The starting design is a 119-residue nanobody against a nucleotidyltransferase domain-containing protein from Verrucomicrobiota. Its CDR3 runs along a target strand, while CDR1, CDR2 and several framework residues rest on a helical face nearby. Every structure and outcome here is computed, and none comes from measurement.

Target sequence: MPRISEKQRLQLIEALAAFKPAVIYLFGSFGTPSQHQGSDMDIAFLPSVATDPVACFRIAGELTELFGRQVDLVNLTQASTVFAKEVLRTGTPIAADSPALQQQFEMLTLADYARLNEERQAVLAS

Starting binder: QVKLQESGGGLVQPGGSLRLSCASSVPLGDNLNVGWYRQAPGKQRELVAGIVPGDITAYADSVKGRFTISRDDAKNTVFLQMNSLTTEDTAVYYCNAQLVENGRISVYWGQGTQVTVSS

Backbone model:
């Protein structure tokens, strides 16, 4: 079962088009059995071009109006490794213009997360 | 949670001016983007003006040269100065805040303030 309608999917693709995203994820509880009426729509994307803060402002506002609910929008190039790992853990790719770049991002995120855990284990052992 | 309180709306004659205020429950800082949307009866809500950290601003074409957005970090408040108003500016104006944390943008809306331009 798709977590969002085809109309919603196309609306997200069009809204984020200026950032030429390699992949867009829907993450969190929206479109899952855990969803409730107040649930945020949590969207993450991997841009392939530089993102302008004014453009992000316009797009985030547009998405909230478009879907009639709170929308959280995550630029994965600016996300912490821990948060990017959470997006991968709970998220579903809903569009992927570049599956190769998506796969590279996912592998690098998991590798960075594993390295972060090694550093944490060294600190905790001290 | 960001809470927003708009004020400054009202009735004004064509050619007049109003100043809208949006007070934020959190500091504006370097990670809160704030702006104004408006919605006229029967129309979709549209962006009017936005201000991001570094005082970088953007305006809808229909308001450029007439409206000015600004921020006062000490008061946690963003202002929209609206000059040379026309009946086409009649709408409910909504404050919109977008908190940016580690690439995550969380969007918050105010309740809206009515602006009516009529003779």

Numbering is sequential along each chain and follows no antibody scheme. Binder G103 and I105 form backbone hydrogen bonds with target N75 and L73, and binder R104 makes salt bridges with target D42 and D72. On the helical face, binder N33, L47 and Q98 gather around target F57, while binder V107 and W109 lie against target T64. Each trial modifies the incumbent, the best design so far, and is compared with it.

Trial 1 is G103→S, which in silico should lower affinity sharply. The glycine bonds to the backbone of target N75, whereas the serine variant cannot be placed on the target with confidence. The loop may need glycine's small size or backbone freedom here. The starting design remains the incumbent.

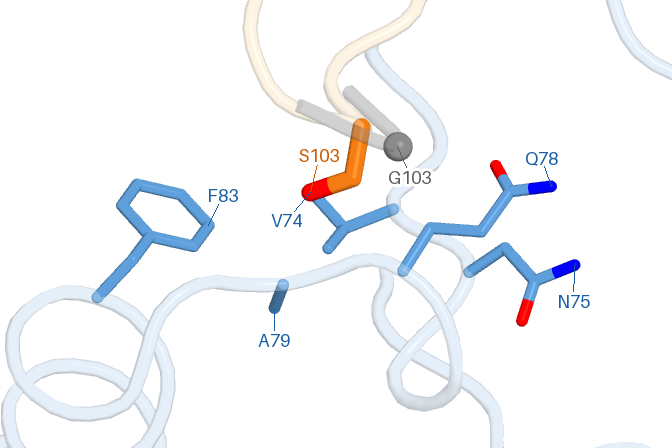
G103→S beside target V74, N75, Q78, A79 and F83, with the old residue in gray, the new one in orange and target residues in blue. The close-ups each come from a single predicted structure, whose polar contacts are dashed; the discussion ignores those that don't recur across predictions.

With V107→W in trial 2, predicted binding weakens greatly. Valine fits against target A60 and T64, and the tryptophan variant yields no reliable binding geometry. A plausible reading is that the indole is too bulky for the space beside the helix. Valine stays.

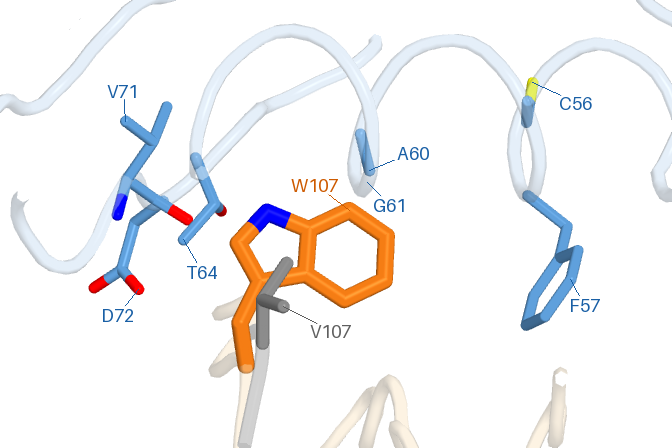
V107→W overlaid on the incumbent's pose, near target A60, G61, T64 and D72.

Trial 3, N33→H, has a beneficial effect on predicted affinity. Both side chains lie against target F57, so the partner is unchanged. Histidine's flat ring may simply meet the phenyl ring better than a small amide does. The swap is carried forward.

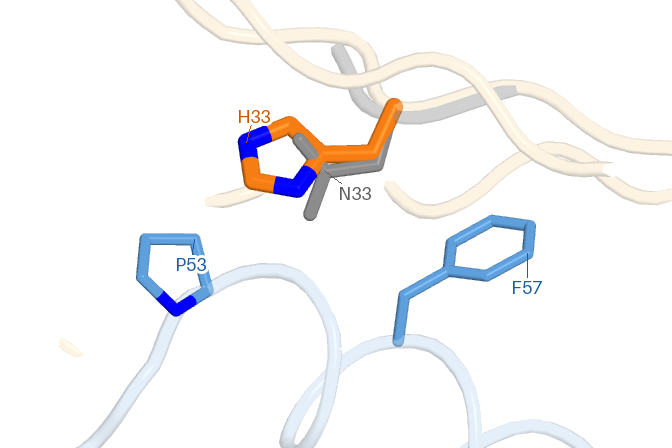
N33→H with target P53 and F57.

Trial 4 evaluates V34→M + N102→D, which helps modelled binding. Binder position 34 only grazes target F57, before and after. At binder position 102, asparagine skims target Q78, A79 and S80, whereas aspartate hydrogen-bonds to both the backbone and side chain of S80 and settles against target F83. A carboxylate is a good acceptor for backbone NH and hydroxyl groups, which may explain the gain, although this trial does not separate the swaps. Both join the incumbent.

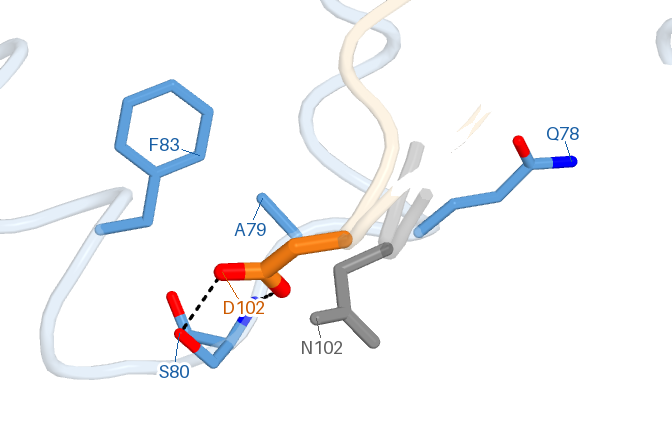
N102→D with target Q78, A79, S80 and F83.

The Y59→R variant of trial 5, set against the incumbent, is predicted to bind about equally well. The tyrosine only brushes target R58, and the arginine finds no lasting partner. Elsewhere, binder I105 gains contact with target A60, while binder S106 loses its hydrogen bond to target D72. The swapped position appears peripheral, and the incumbent stands.

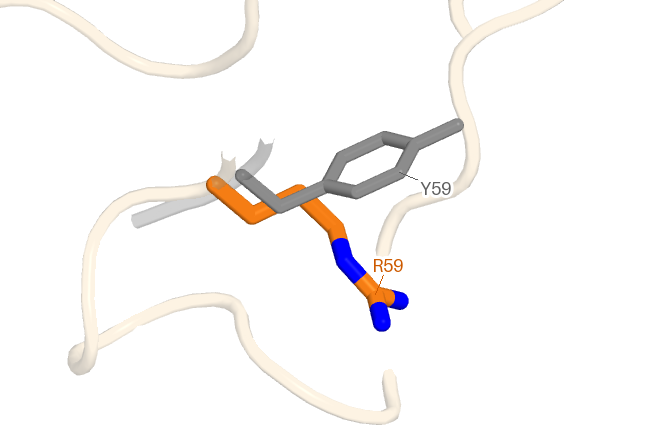
Y59→R, with no target residue near enough to draw.

Trial 6 is P53→N + I105→Y, which in silico should raise affinity. Binder Y105 keeps isoleucine's backbone bond and packing with target L73 and also reaches target C56 and A60, suggesting that the larger ring fills space between strand and helix. Binder N53 makes glancing contact with the target's own P53, where the binder's proline had no steady partner.

The surroundings adjust too. Binder V52 meets target V54, binder G103 adds a backbone bond to target Q78, and binder W109 hydrogen-bonds to target T64. Binder R45 stops packing against target E65, and binder S106 loses its bond to target D72. Neither swap can be credited alone, and both are carried forward.

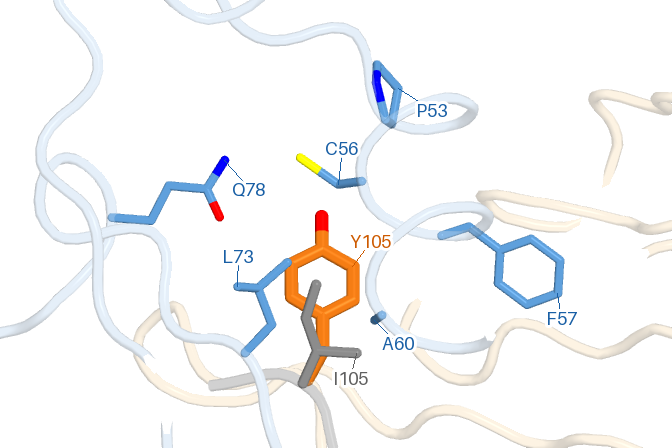
I105→Y among target C56, F57, A60 and L73.

With G103→V in trial 7, computed binding weakens greatly. Valine presses against target V74, Q78, A79 and F83, but glycine's backbone bonds to target N75 and Q78 disappear. Next door, binder D102 loses its bonds to target S80 and its packing with A79. Binder R45 and S106 regain their earlier contacts, which is not enough to compensate. Together with the serine result, this suggests that a side chain here keeps the loop from seating properly. Glycine stays.

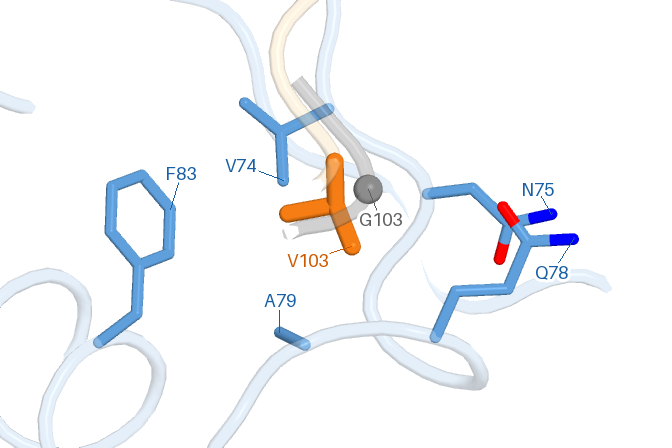
G103→V with target V74, N75, Q78, A79 and F83.

Trial 8, D102→Q + R104→G, has a strongly detrimental effect on predicted affinity. Glutamine keeps a hydrogen bond to target S80 but loses the bond to its backbone and the surrounding packing. Glycine gives up arginine's salt bridges to target D42 and D72, along with its close fit against D72, V74 and F83. Either loss could matter, and the pair is dropped.

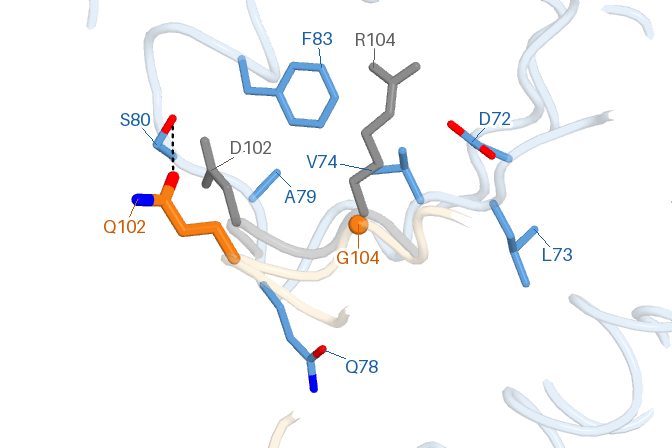
D102→Q + R104→G with target D72, V74, S80 and F83.

Trial 9 evaluates D102→Y + R104→K, which hurts modelled binding. Lysine preserves arginine's packing and the salt bridge to target D72, though not the one to D42. Tyrosine merely skims the target around S80, without aspartate's hydrogen bonds, and binder G103 loses its bond to target Q78. The retained positive charge may be why the drop is smaller than in trial 8, but both positions differ between the variants. Neither swap is kept.

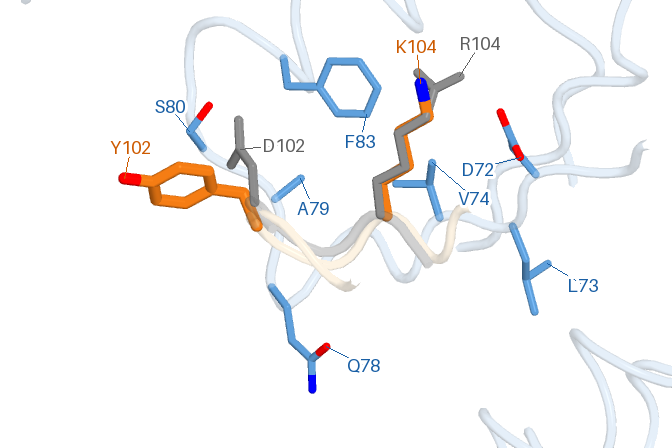
D102→Y + R104→K with target D72, V74, Q78, S80 and F83.

The N53→R variant of trial 10 is expected to bind about as well as the incumbent. Arginine rests against target P53, which asparagine only grazed, and binder I56 picks up target V54. The added contact brings no clear benefit, so the binder keeps N53.

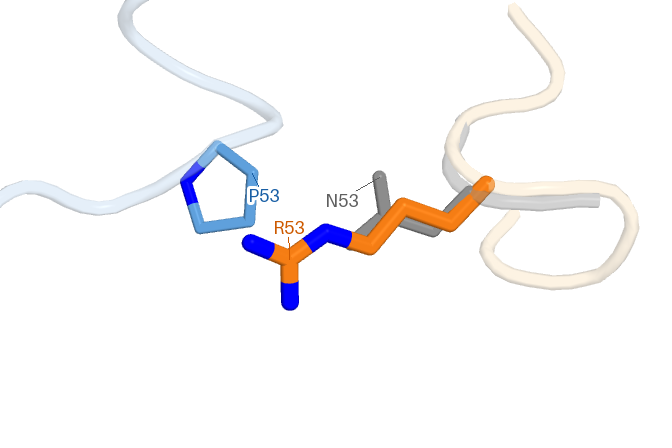
Binder N53→R beside target P53.

Trial 11 is D102→Q + S106→N, which in silico should lower affinity. Glutamine again retains only a hydrogen bond to target S80, and asparagine loses serine's faint contact with target D72. Binder G103 also loses its bond to target Q78, and binder Y105 its packing with target L73. A longer, neutral amide seems a poor substitute for aspartate, though the second swap may contribute. The incumbent is unchanged.

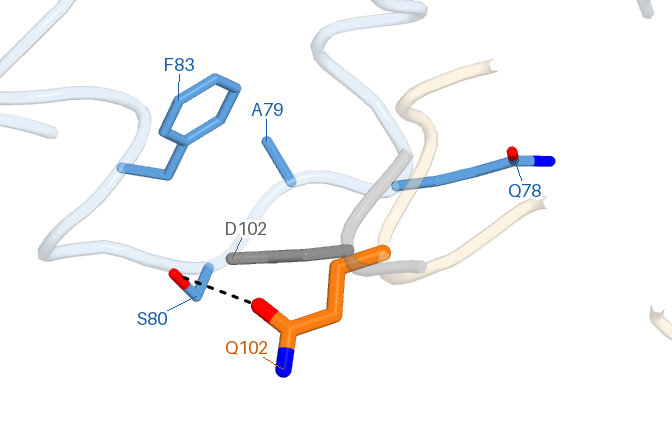
D102→Q with target Q78, A79, S80 and F83.

With D102→V in trial 12, predicted binding weakens greatly. Valine still lies against target A79 and S80, but the hydrogen bonds to S80 and the contact with F83 are gone, as is the bond from binder G103 to target Q78. This single swap isolates the value of aspartate, whose polar bonds probably also steady the neighbouring backbone. Aspartate stays.

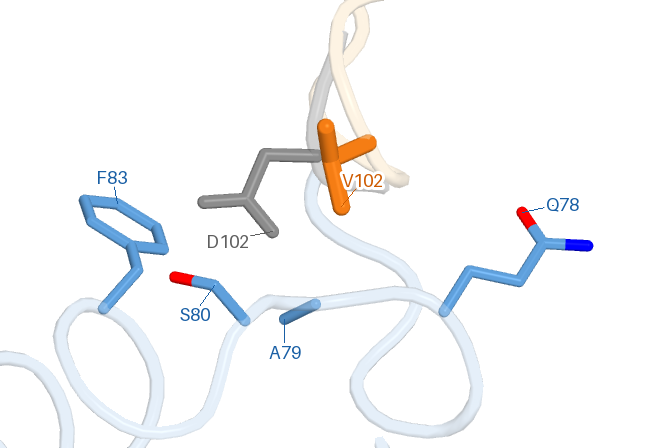
D102→V with target Q78, A79, S80 and F83.

Trial 13, N53→G + A58→V, has no appreciable effect on expected affinity. Glycine gives up a marginal contact with target P53, while valine sits more snugly against target V54 than alanine does. The effects may both be small or may cancel. Neither swap is adopted.

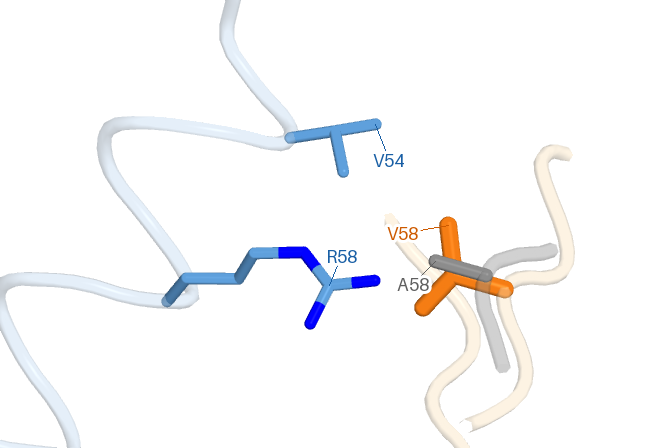
A58→V with target V54 and R58.

Trial 14 evaluates D102→T + Y105→F, which hurts modelled binding badly. Threonine only brushes target Q78, A79 and S80, and binder G103 again loses its bond to target Q78. Phenylalanine keeps tyrosine's interactions with target C56 and L73 but loses A60. Given trial 12, removing aspartate could account for much of the drop, so the value of the tyrosine hydroxyl is unresolved. The incumbent stands.

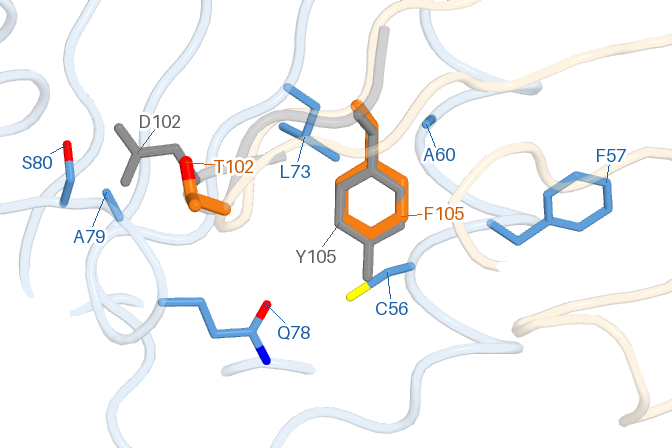
D102→T + Y105→F with target C56, A60, L73, Q78 and S80.

The V52→F + A58→T variant of trial 15 is predicted to be a far weaker binder than the incumbent. Phenylalanine keeps valine's contacts with target V54 and F57 but loses target P53. Threonine adds packing against target V54, and binder G103 loses its bond to target Q78. These modest changes do not readily explain so large a drop. Since the similarly sized valine is tolerated at binder position 58 in trial 13, crowding by phenylalanine is a possible cause. The pair is dropped.

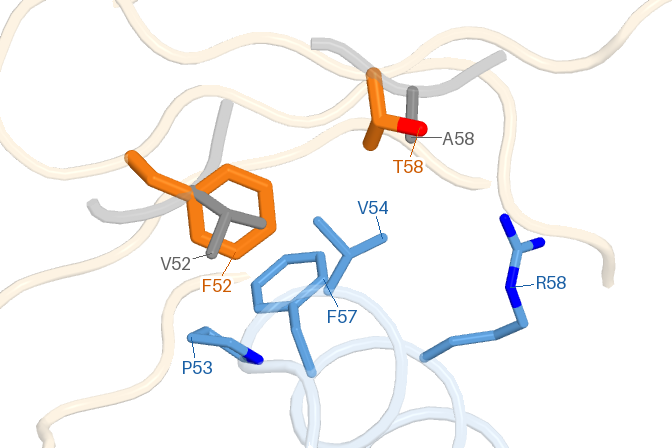
V52→F + A58→T with target P53, V54, F57 and R58.

The best design overall comes from trial 6 and carries N33→H + V34→M + P53→N + N102→D + I105→Y. It is predicted to bind far better than the start, and its interface is modelled with confidence.

Final binder: QVKLQESGGGLVQPGGSLRLSCASSVPLGDNLHMGWYRQAPGKQRELVAGIVNGDITAYADSVKGRFTISRDDAKNTVFLQMNSLTTEDTAVYYCNAQLVEDGRYSVYWGQGTQVTVSS

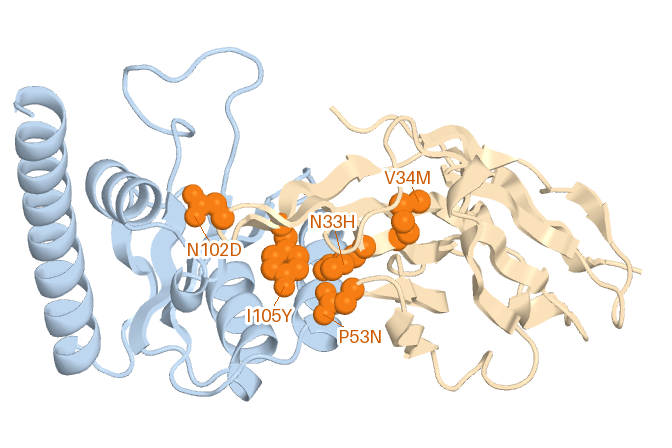
The final complex, with the target in pale blue, the binder in pale orange and side chains that differ from the start as orange spheres.

Against this target, the predictions favor an interface built around binder positions 102 to 105. They prefer aspartate at 102 to hydrogen-bond with target S80, and glycine at 103 to pair with the backbone of target N75 and Q78. Arginine at 104 bridges target D42 and D72, and tyrosine at 105 spans target C56, A60 and L73, although these two positions are tested only in paired swaps. On the helical face, they favor histidine at binder 33 against target F57, and a compact hydrophobic side chain at binder 107 and probably 52. Binder positions 53, 58 and 59 appear more permissive. The changes to avoid are adding a side chain at 103, replacing D102, stripping the positive charge from 104, and placing a large aromatic at 107 or, less certainly, 52.